# Editing a nanobody against a Thalassospira oxidoreductase

The target was an NAD(P)-dependent oxidoreductase from Thalassospira.

Target sequence: MRNKPVIGFIGLGLMGHGMAKNILEGGYELWVRGRSNRTPIEDLVSMGAKEAINPKQLAEVCDIIHICLSNAPQIEVIMRSQYGILAAAKPGLIVVDTSTSDPDMTKRLAAQLRAKGGHFVDAPMAGTPAKAEAGQLSTMLGCDRDVLPHIRPVIACWAETITRIGETGEGHKMKLLMNFINLSYADLFSEATSLGAKVGIAPEKLREVISSSHIGQQVL

Starting nanobody, numbered sequentially along the chain: QVQLVESGGGLVQAGGSLRLSCTASGYDFSELPFAWYRQAPGKERELVAAIFYSGSSNYADSVKGRFTISRDNTKNTVSLQMDSLKPEDTAVYYCNAQLELEETLEDLYFWGQGTQVTVSS

The predicted pose of the binder on its target:
């Protein structure tokens, strides 16, 4: 067994590049899947990362593969295509999906990966691209309890807060709840701003008062 | 029309060498990856080696240290130098180029006709 697992990373956009960079700086062997935008790929390769020709190759060489993509259809393609991850999935392979994704798709892919002896982890994250570069993201994990010790060290390269919510799929559910709360705050502030305008209070003054009052935190 | 044409296959004794060549035409592949795959009778097509625009490359474990992939972007060619050949290397070798579909992350795979490599004991 290798001293450190070999790590794969698919999705080197605004968030993913910083996450992958932190994994590489953590001393892991890193393989990445490149796209037509070569800048993030060539940056990581210049630091010692290796580039895979397709997701199937990542499954052949890696122990843990991170996915950081925009939507469920993209994740399904890289998992299920002819040269996808499932085509070479092996016992012990762990796939860590950091995307905000469809819980039903997550259940189906987890079952397919488990049928090959692998493990699917939903790891939605919170933070900004600057936080990703600094290794200071937060993540809410849905994974089997016995998988957590194997992934926590590598996830700690890119996240400062790691919370296991429950089994696979429950991380996505918690992210949906947090997004609902955030949107509700946005709606409430928008309504308050509109009412303020009708009674002659400038939006800037309302924002000042809300910021100084710690409203919202007291409700919890 | 996209075409990939392989050459250089043949019969060789174990321990010998062959050099495969592939010429791409009908599209500008100079910034796209190339690969060699192989398929033995009754087996799935498998990756042998890949080379990227940057010149970086990687290899299947079964061929590391024996095979070398290279490219010449001025001629749109990719080559596979195969040394220390073994009977297990016997297969049809296929040249491959990939084109990405940005919206879906689906790749289009372009293949040559294949060239037979036979390694006798």
């Amino acid at each position: 067994m290798r001293n450190k697992p070999v790590i794969g990373f698919i999705g080197l956009g605004l968030m993913g590049h910083g996450m992958a960079k932190n994994i590489l700086e953590g001393g892991y062997e890193l393989w990445v899947r490149g796209r037509s935008n070569r800048t993030p790929i060539e940056d990581l390769v210049s630091m010692g990362a290796k580039e895979a020709i397709n997701p199937k190759q990542l499954a052949e060489v890696c122990d843990i593969i991170h996915i950081c993509l925009s939507n469920a259809p993209q994740i399904e393609v890289i998992m299920r295509s002819q040269y996808g991850i499932l085509a070479a999935a092996k016992p012990g392979l762990i796939v860590v999906d950091t995307s905000t994704s469809d819980p039903d798709m997550t259940k189906r892919l987890a079952a397919q990966l488990r049928a090959k002896g692998g493990h699917f982890v939903d790891a939605p994250m919170a933070g900004t691209p600057a936080k990703a570069e600094a290794g200071q993201l937060s993540t809410m994990l849905g994974c089997d309890r016995d998988v957590l010790p194997h992934i926590r060290p590598v996830i700690a390269c890119w996240a400062e807060t790691i919370t296991r919510i429950g089994e696979t799929g429950e991380g996505h559910k918690m992210k949906l709840l947090m997004n609902f709360i955030n949107l509700s705050y946005a709606d409430l502030f928008s309504e308050a701003t509109s009412l303020g305008a009708k009674v002659g209070i400038a939006p800037e003054k309302l924002r000042e008062v809300i910021s100084s009052s710690h409203i919202g935190q007291q409700v919890l | 029309q996209v075409q990939l044409v392989e050459s250089g296959g043949g019969l060789v004794q174990a321990g010998g060498s062959l050099r495969l060549s592939c010429t791409a035409s009908g599209y500008d592949f100079s910034e796209l990856p190339f690969a060699w795959y192989r398929q033995a009778p009754g087996k799935e097509r498998e990756l042998v080696a890949a080379i990227f625009y940057s010149g970086s490359s990687n290899y299947a474990d079964s061929v590391k240290g024996r095979f070398t992939i290279s490219r010449d972007n001025t001629k749109n060619t990719v080559s596979l130098q195969m040394d220390s050949l073994k009977p297990e290397d016997t297969a049809v070798y296929y040249c491959n180029a990939q084109l990405e579909l940005e919206e879906t992350l689906e790749d289009l795979y372009f293949w040559g006709q294949g060239t037979q490599v036979t390694v006798s004991s």

All structures and binding outcomes described here were computational predictions, and none was measured.

## Trial 1: L105W

The CDR3 edit L105W was predicted to strengthen binding. Leucine had touched the target's Arg35, Leu69 and Gln74. Tryptophan kept these neighbours and also reached Ile10, Gly11, Gly34 and Ile78, suggesting that its broad ring filled space leucine had left empty. Nearby, the binder's Glu102 and Glu103 gained hydrogen bonds, although its Glu100 lost a salt bridge. This design became the template for subsequent edits.

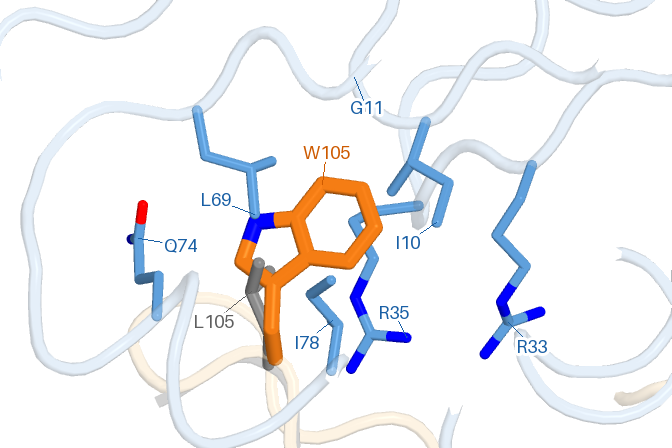
L105W beside target Ile10, Gly11, Arg35, Leu69, Gln74 and Ile78, with the old side chain gray, the new one orange and target residues blue. Only one of the repeated predictions is pictured each time, with dashes for its possible hydrogen bonds; the discussion ignores those that don't recur across predictions.

## Trial 2: P33G

In CDR1, P33G was predicted to weaken binding greatly. Proline had rested against target Ile53, whereas glycine made no lasting contact. Removing the ring probably cost both a hydrophobic contact and some loop rigidity. The template kept Pro33.

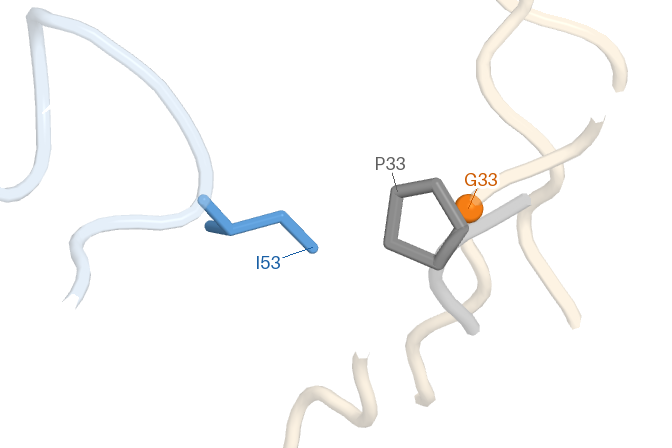
P33G beside target Ile53.

## Trial 3: N58L/L101Q

The N58L/L101Q variant was predicted to bind much worse than the template and was dropped. In CDR2, Asn58 had hydrogen-bonded to target Gln57 and the backbone of target Glu51. Leucine's side chain could form neither bond and retained only the contact with target Trp31. In CDR3, Gln101 preserved the backbone hydrogen bond to target Arg35. The contacts thus pointed toward position 58, but neither edit was tested alone.

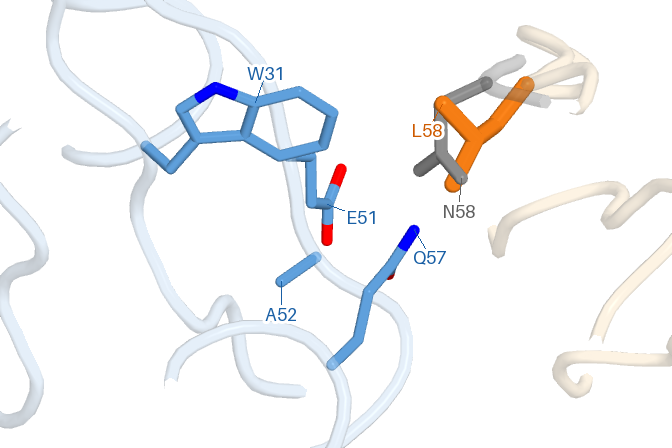
N58L among target Trp31, Glu51, Ala52 and Gln57.

## Trial 4: W105F

W105F was predicted to impair binding. Phenylalanine still met the target's Arg35, Leu69, Gln74 and Ile78 but fell short of Ile10, Gly11 and Gly34, as leucine had. The site appeared to reward tryptophan's reach beyond aromatic character alone, and Trp105 stayed.

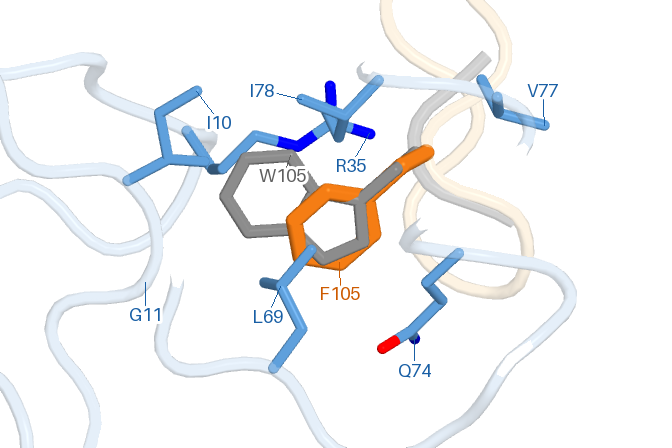
W105F among target Ile10, Gly11, Arg35, Leu69, Gln74 and Ile78.

## Trial 5: Q98L

The CDR3 edit Q98L left predicted binding essentially unchanged. Glutamine had lain against target Ile53 and hydrogen-bonded to its backbone, while leucine only grazed target Arg33 and Ile53. The bond may have offered little net benefit, since a polar group must give up water to form one. The template retained Gln98.

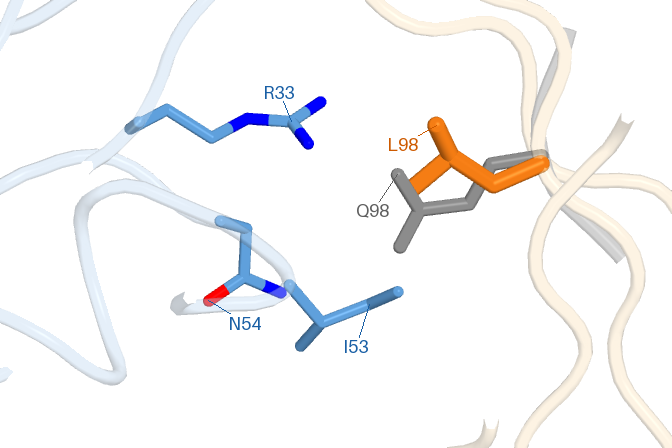
Q98L near target Arg33, Ile53 and Asn54.

## Trial 6: E106P

With E106P in CDR3, the nanobody was predicted to bind much worse. Contact with target Val77 survived, but the backbone hydrogen bond from position 106 to target Arg35 disappeared, as did the one from binder Leu101. Proline lacks an amide hydrogen and restricts backbone geometry, either of which could have disrupted the loop's fit. The edit was discarded.

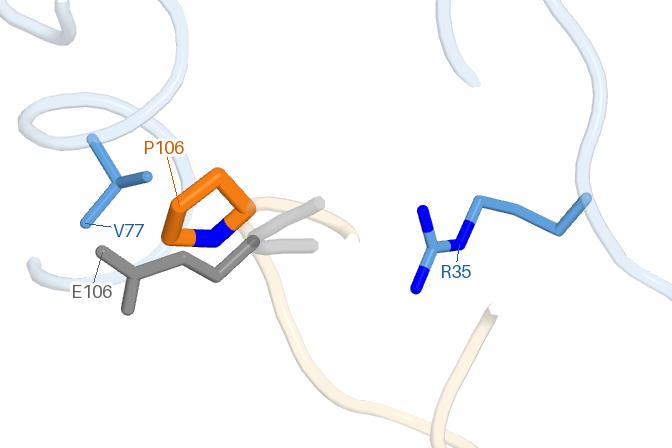
E106P beside target Arg35 and Val77.

## Trial 7: N58L/E106A

N58L/E106A was predicted to impair binding severely, so the template stood. Binder Leu58 touched target Gln57 but again lacked asparagine's hydrogen bonds. Binder Ala106 kept the backbone bond to target Arg35 while losing contact with Val77. Both designs containing N58L fared badly, which cast suspicion on that edit without isolating its effect.

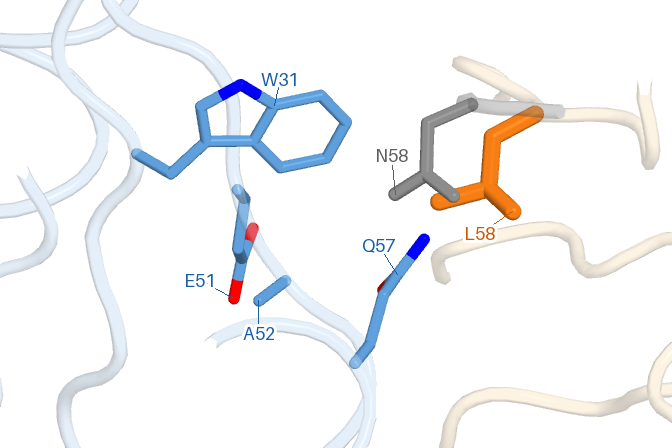
N58L near target Trp31, Glu51, Ala52 and Gln57.

## Trial 8: Y53P/E102D

Y53P/E102D was predicted to improve binding. In CDR2, Tyr53 had made no persistent contact, whereas proline lay against target Arg38. In CDR3, Asp102 preserved glutamate's hydrogen bonds to the side chain and backbone of target Ser36. The new contact, a stiffer CDR2 or the shorter, less flexible acid might have helped, but the trial could not separate them. Both edits joined L105W in the template.

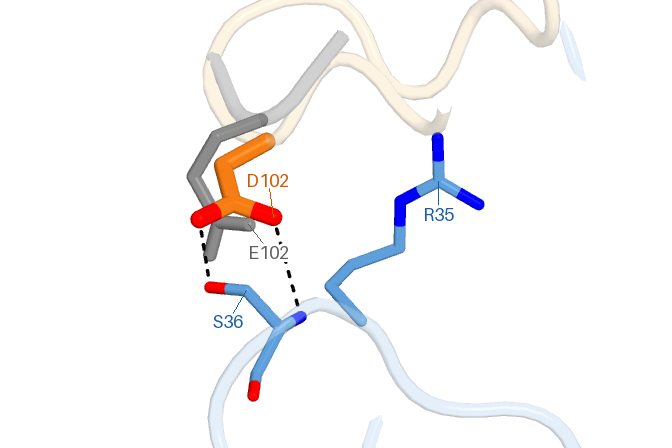
E102D beside target Arg35 and Ser36.

## Trial 9: F52S

The CDR2 edit F52S was predicted to weaken binding sharply and was rejected. Phenylalanine had spanned the target's Glu51, Ala52 and Ile53, but serine reached only Glu51, to which it hydrogen-bonded. The nanobody also shifted on the target, and its framework residues Tyr37 and Leu47 lost contacts. A bulky hydrophobic side chain here seemed to help seat the whole binder.

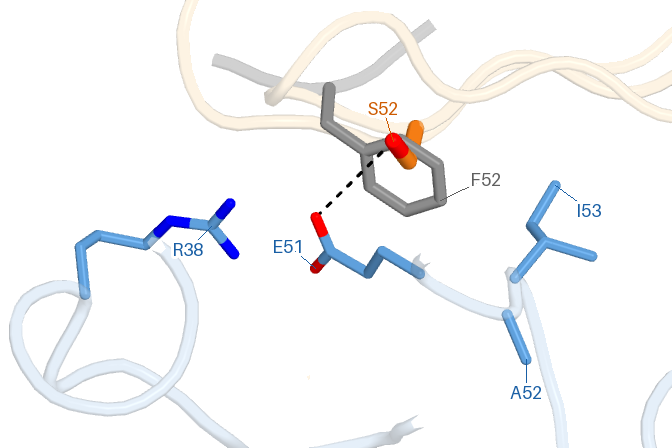
F52S among target Arg38, Glu51, Ala52 and Ile53.

## Trial 10: D102L

The D102L variant was predicted to bind worse. Aspartate's hydrogen bonds to target Ser36 gave way to a glancing contact, suggesting that this polar loop suited a polar partner. Elsewhere, binder Pro53 lost touch with target Arg38, and binder Glu100 lost its salt bridge to target Arg33. Asp102 was retained.

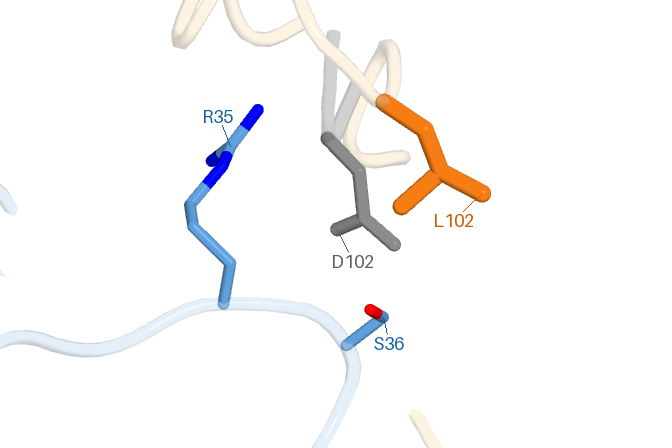
D102L beside target Arg35 and Ser36.

## Trial 11: P53H/D107W

Together, the edits P53H/D107W were predicted to impair binding, and neither was kept. Histidine lost proline's contact with target Arg38. In CDR3, Asp107 had formed salt bridges with target Arg33 and Arg35, whereas the uncharged tryptophan merely leaned against Arg33. Either loss could have contributed.

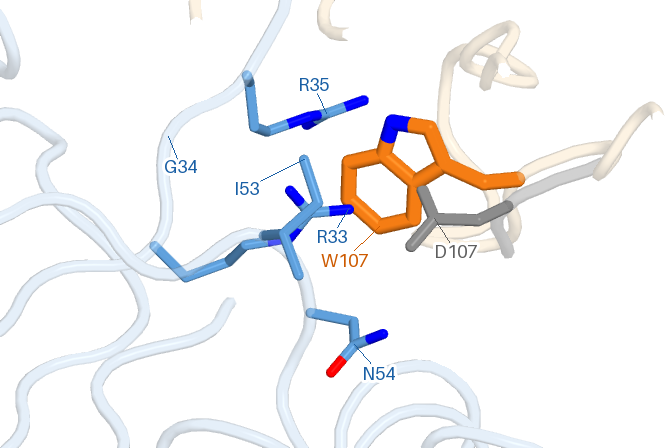
D107W near target Arg33, Gly34, Arg35, Ile53 and Asn54.

## Trial 12: D107W

On its own, D107W was predicted to weaken binding. The same salt bridges vanished, and binder Glu100 switched its own bridge from target Arg33 to Arg35. This edit was therefore unfavorable even with the binder's Pro53 intact, probably because added bulk could not replace a negative charge beside the arginines. The template kept Asp107.

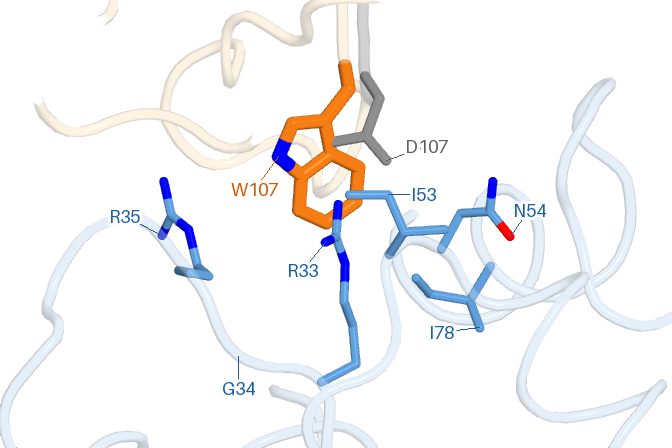
D107W among target Arg33, Gly34, Arg35, Ile53, Asn54 and Ile78.

## Trial 13: F52L

With F52L, the design was predicted to bind worse. Leucine maintained contact with target Glu51 and Ile53 but missed Ala52. The penalty was smaller than with serine, consistent with a preference for broad hydrophobic coverage of this stretch. Phe52 remained in the template.

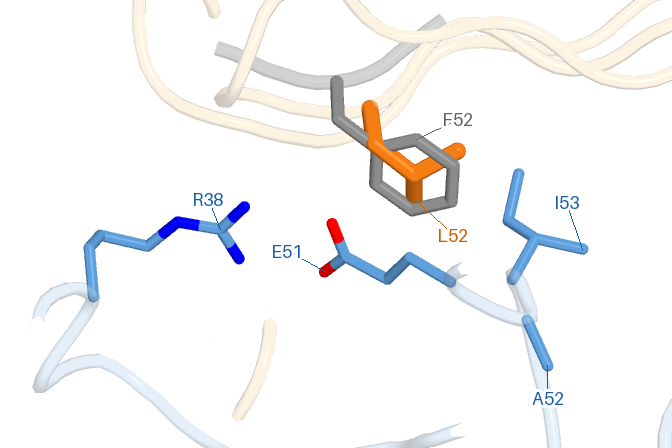
F52L among target Arg38, Glu51, Ala52 and Ile53.

## Trial 14: F52L/Y109L

F52L/Y109L was predicted to weaken binding and was set aside. Binder Leu52 again missed target Ala52. In CDR3, Leu109 preserved tyrosine's contact with target Tyr83 but not its hydrogen bond to target Asn54. Because F52L was already unfavorable alone, the effect of Y109L remained uncertain.

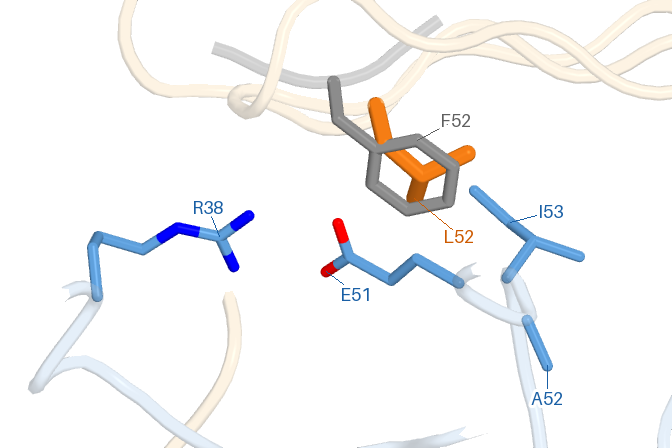
F52L near target Arg38, Glu51, Ala52 and Ile53.

## Trial 15: Q98Y

Q98Y was predicted to impair binding greatly and was not carried forward. Like glutamine, tyrosine touched target Ile53 and hydrogen-bonded to its backbone, so its own contacts did not explain the result. Binder Tyr109 did lose its bond to target Asn54. Since leucine had been tolerated at position 98, crowding by the larger ring was one possibility.

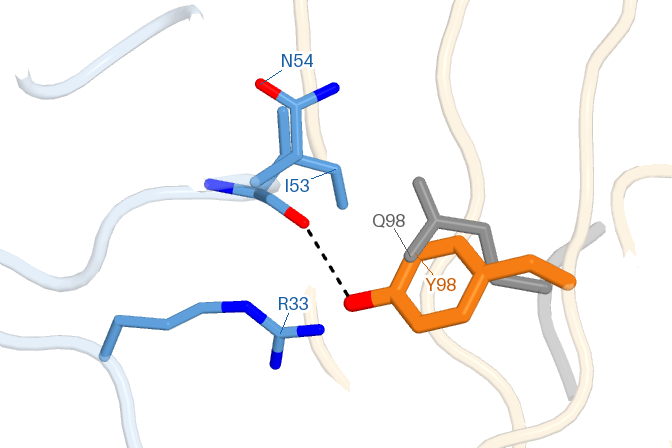
Q98Y near target Arg33, Ile53 and Asn54.

## Trial 16: D102G/Y109F

The D102G/Y109F variant was predicted to bind far worse, leaving the template unchanged. Glycine lost aspartate's hydrogen bonds to target Ser36, although its backbone gained one to Arg35. Phenylalanine stayed against target Tyr83 but, lacking a hydroxyl, lost the bond to target Asn54. Lost polar contacts and a looser loop were plausible causes, though each edit's share was unknown.

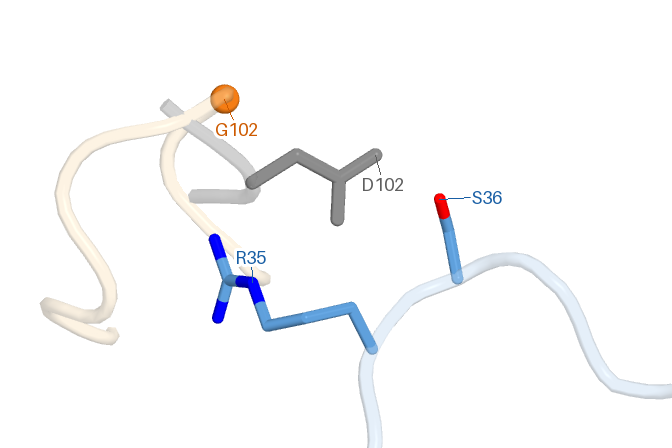
D102G beside target Arg35 and Ser36.

## The final design: Y53P/E102D/L105W

The best design carried Y53P/E102D/L105W. It was predicted to bind far better than the starting nanobody, and its interface was modelled with confidence.

Final sequence: QVQLVESGGGLVQAGGSLRLSCTASGYDFSELPFAWYRQAPGKERELVAAIFPSGSSNYADSVKGRFTISRDNTKNTVSLQMDSLKPEDTAVYYCNAQLELDETWEDLYFWGQGTQVTVSS

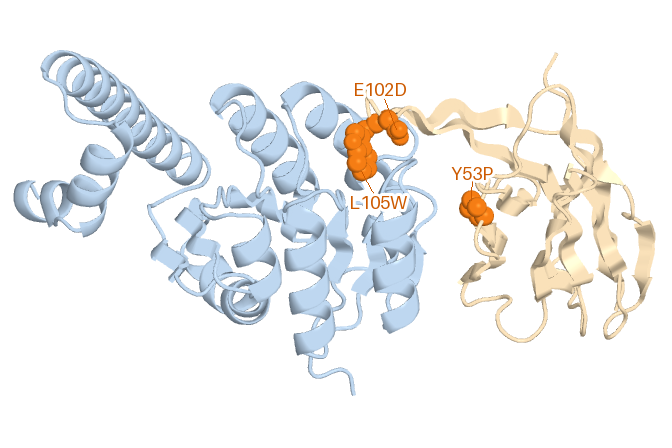
The final complex, with the target pale blue, the binder pale orange and the Y53P/E102D/L105W side chains as orange spheres.

The predictions favored close hydrophobic contact in two regions. Binder position 105 did best with tryptophan, which extended to the target's Ile10 and Gly11. Along target Glu51 to Ile53, the preferred binder residues were Phe52 and Pro33, with Leu47 and Ala50 also touching target Ile53.

Around these regions, the predictions favored matched polar groups on the binder: an acid at 107 facing target Arg33 and Arg35, and a hydrogen-bonding acid at 102 facing target Ser36. Binder Pro53 and Asp102 were favored as a pair. The hydrogen bonds of binder Asn58 and Tyr109 also appeared worth keeping, although the evidence came from combined edits.

The binder changes to avoid, according to the predictions, were smaller side chains at 52 or 105, glycine at 33, proline at 106, tyrosine at 98, and hydrophobic replacements for the acids at 102 and 107.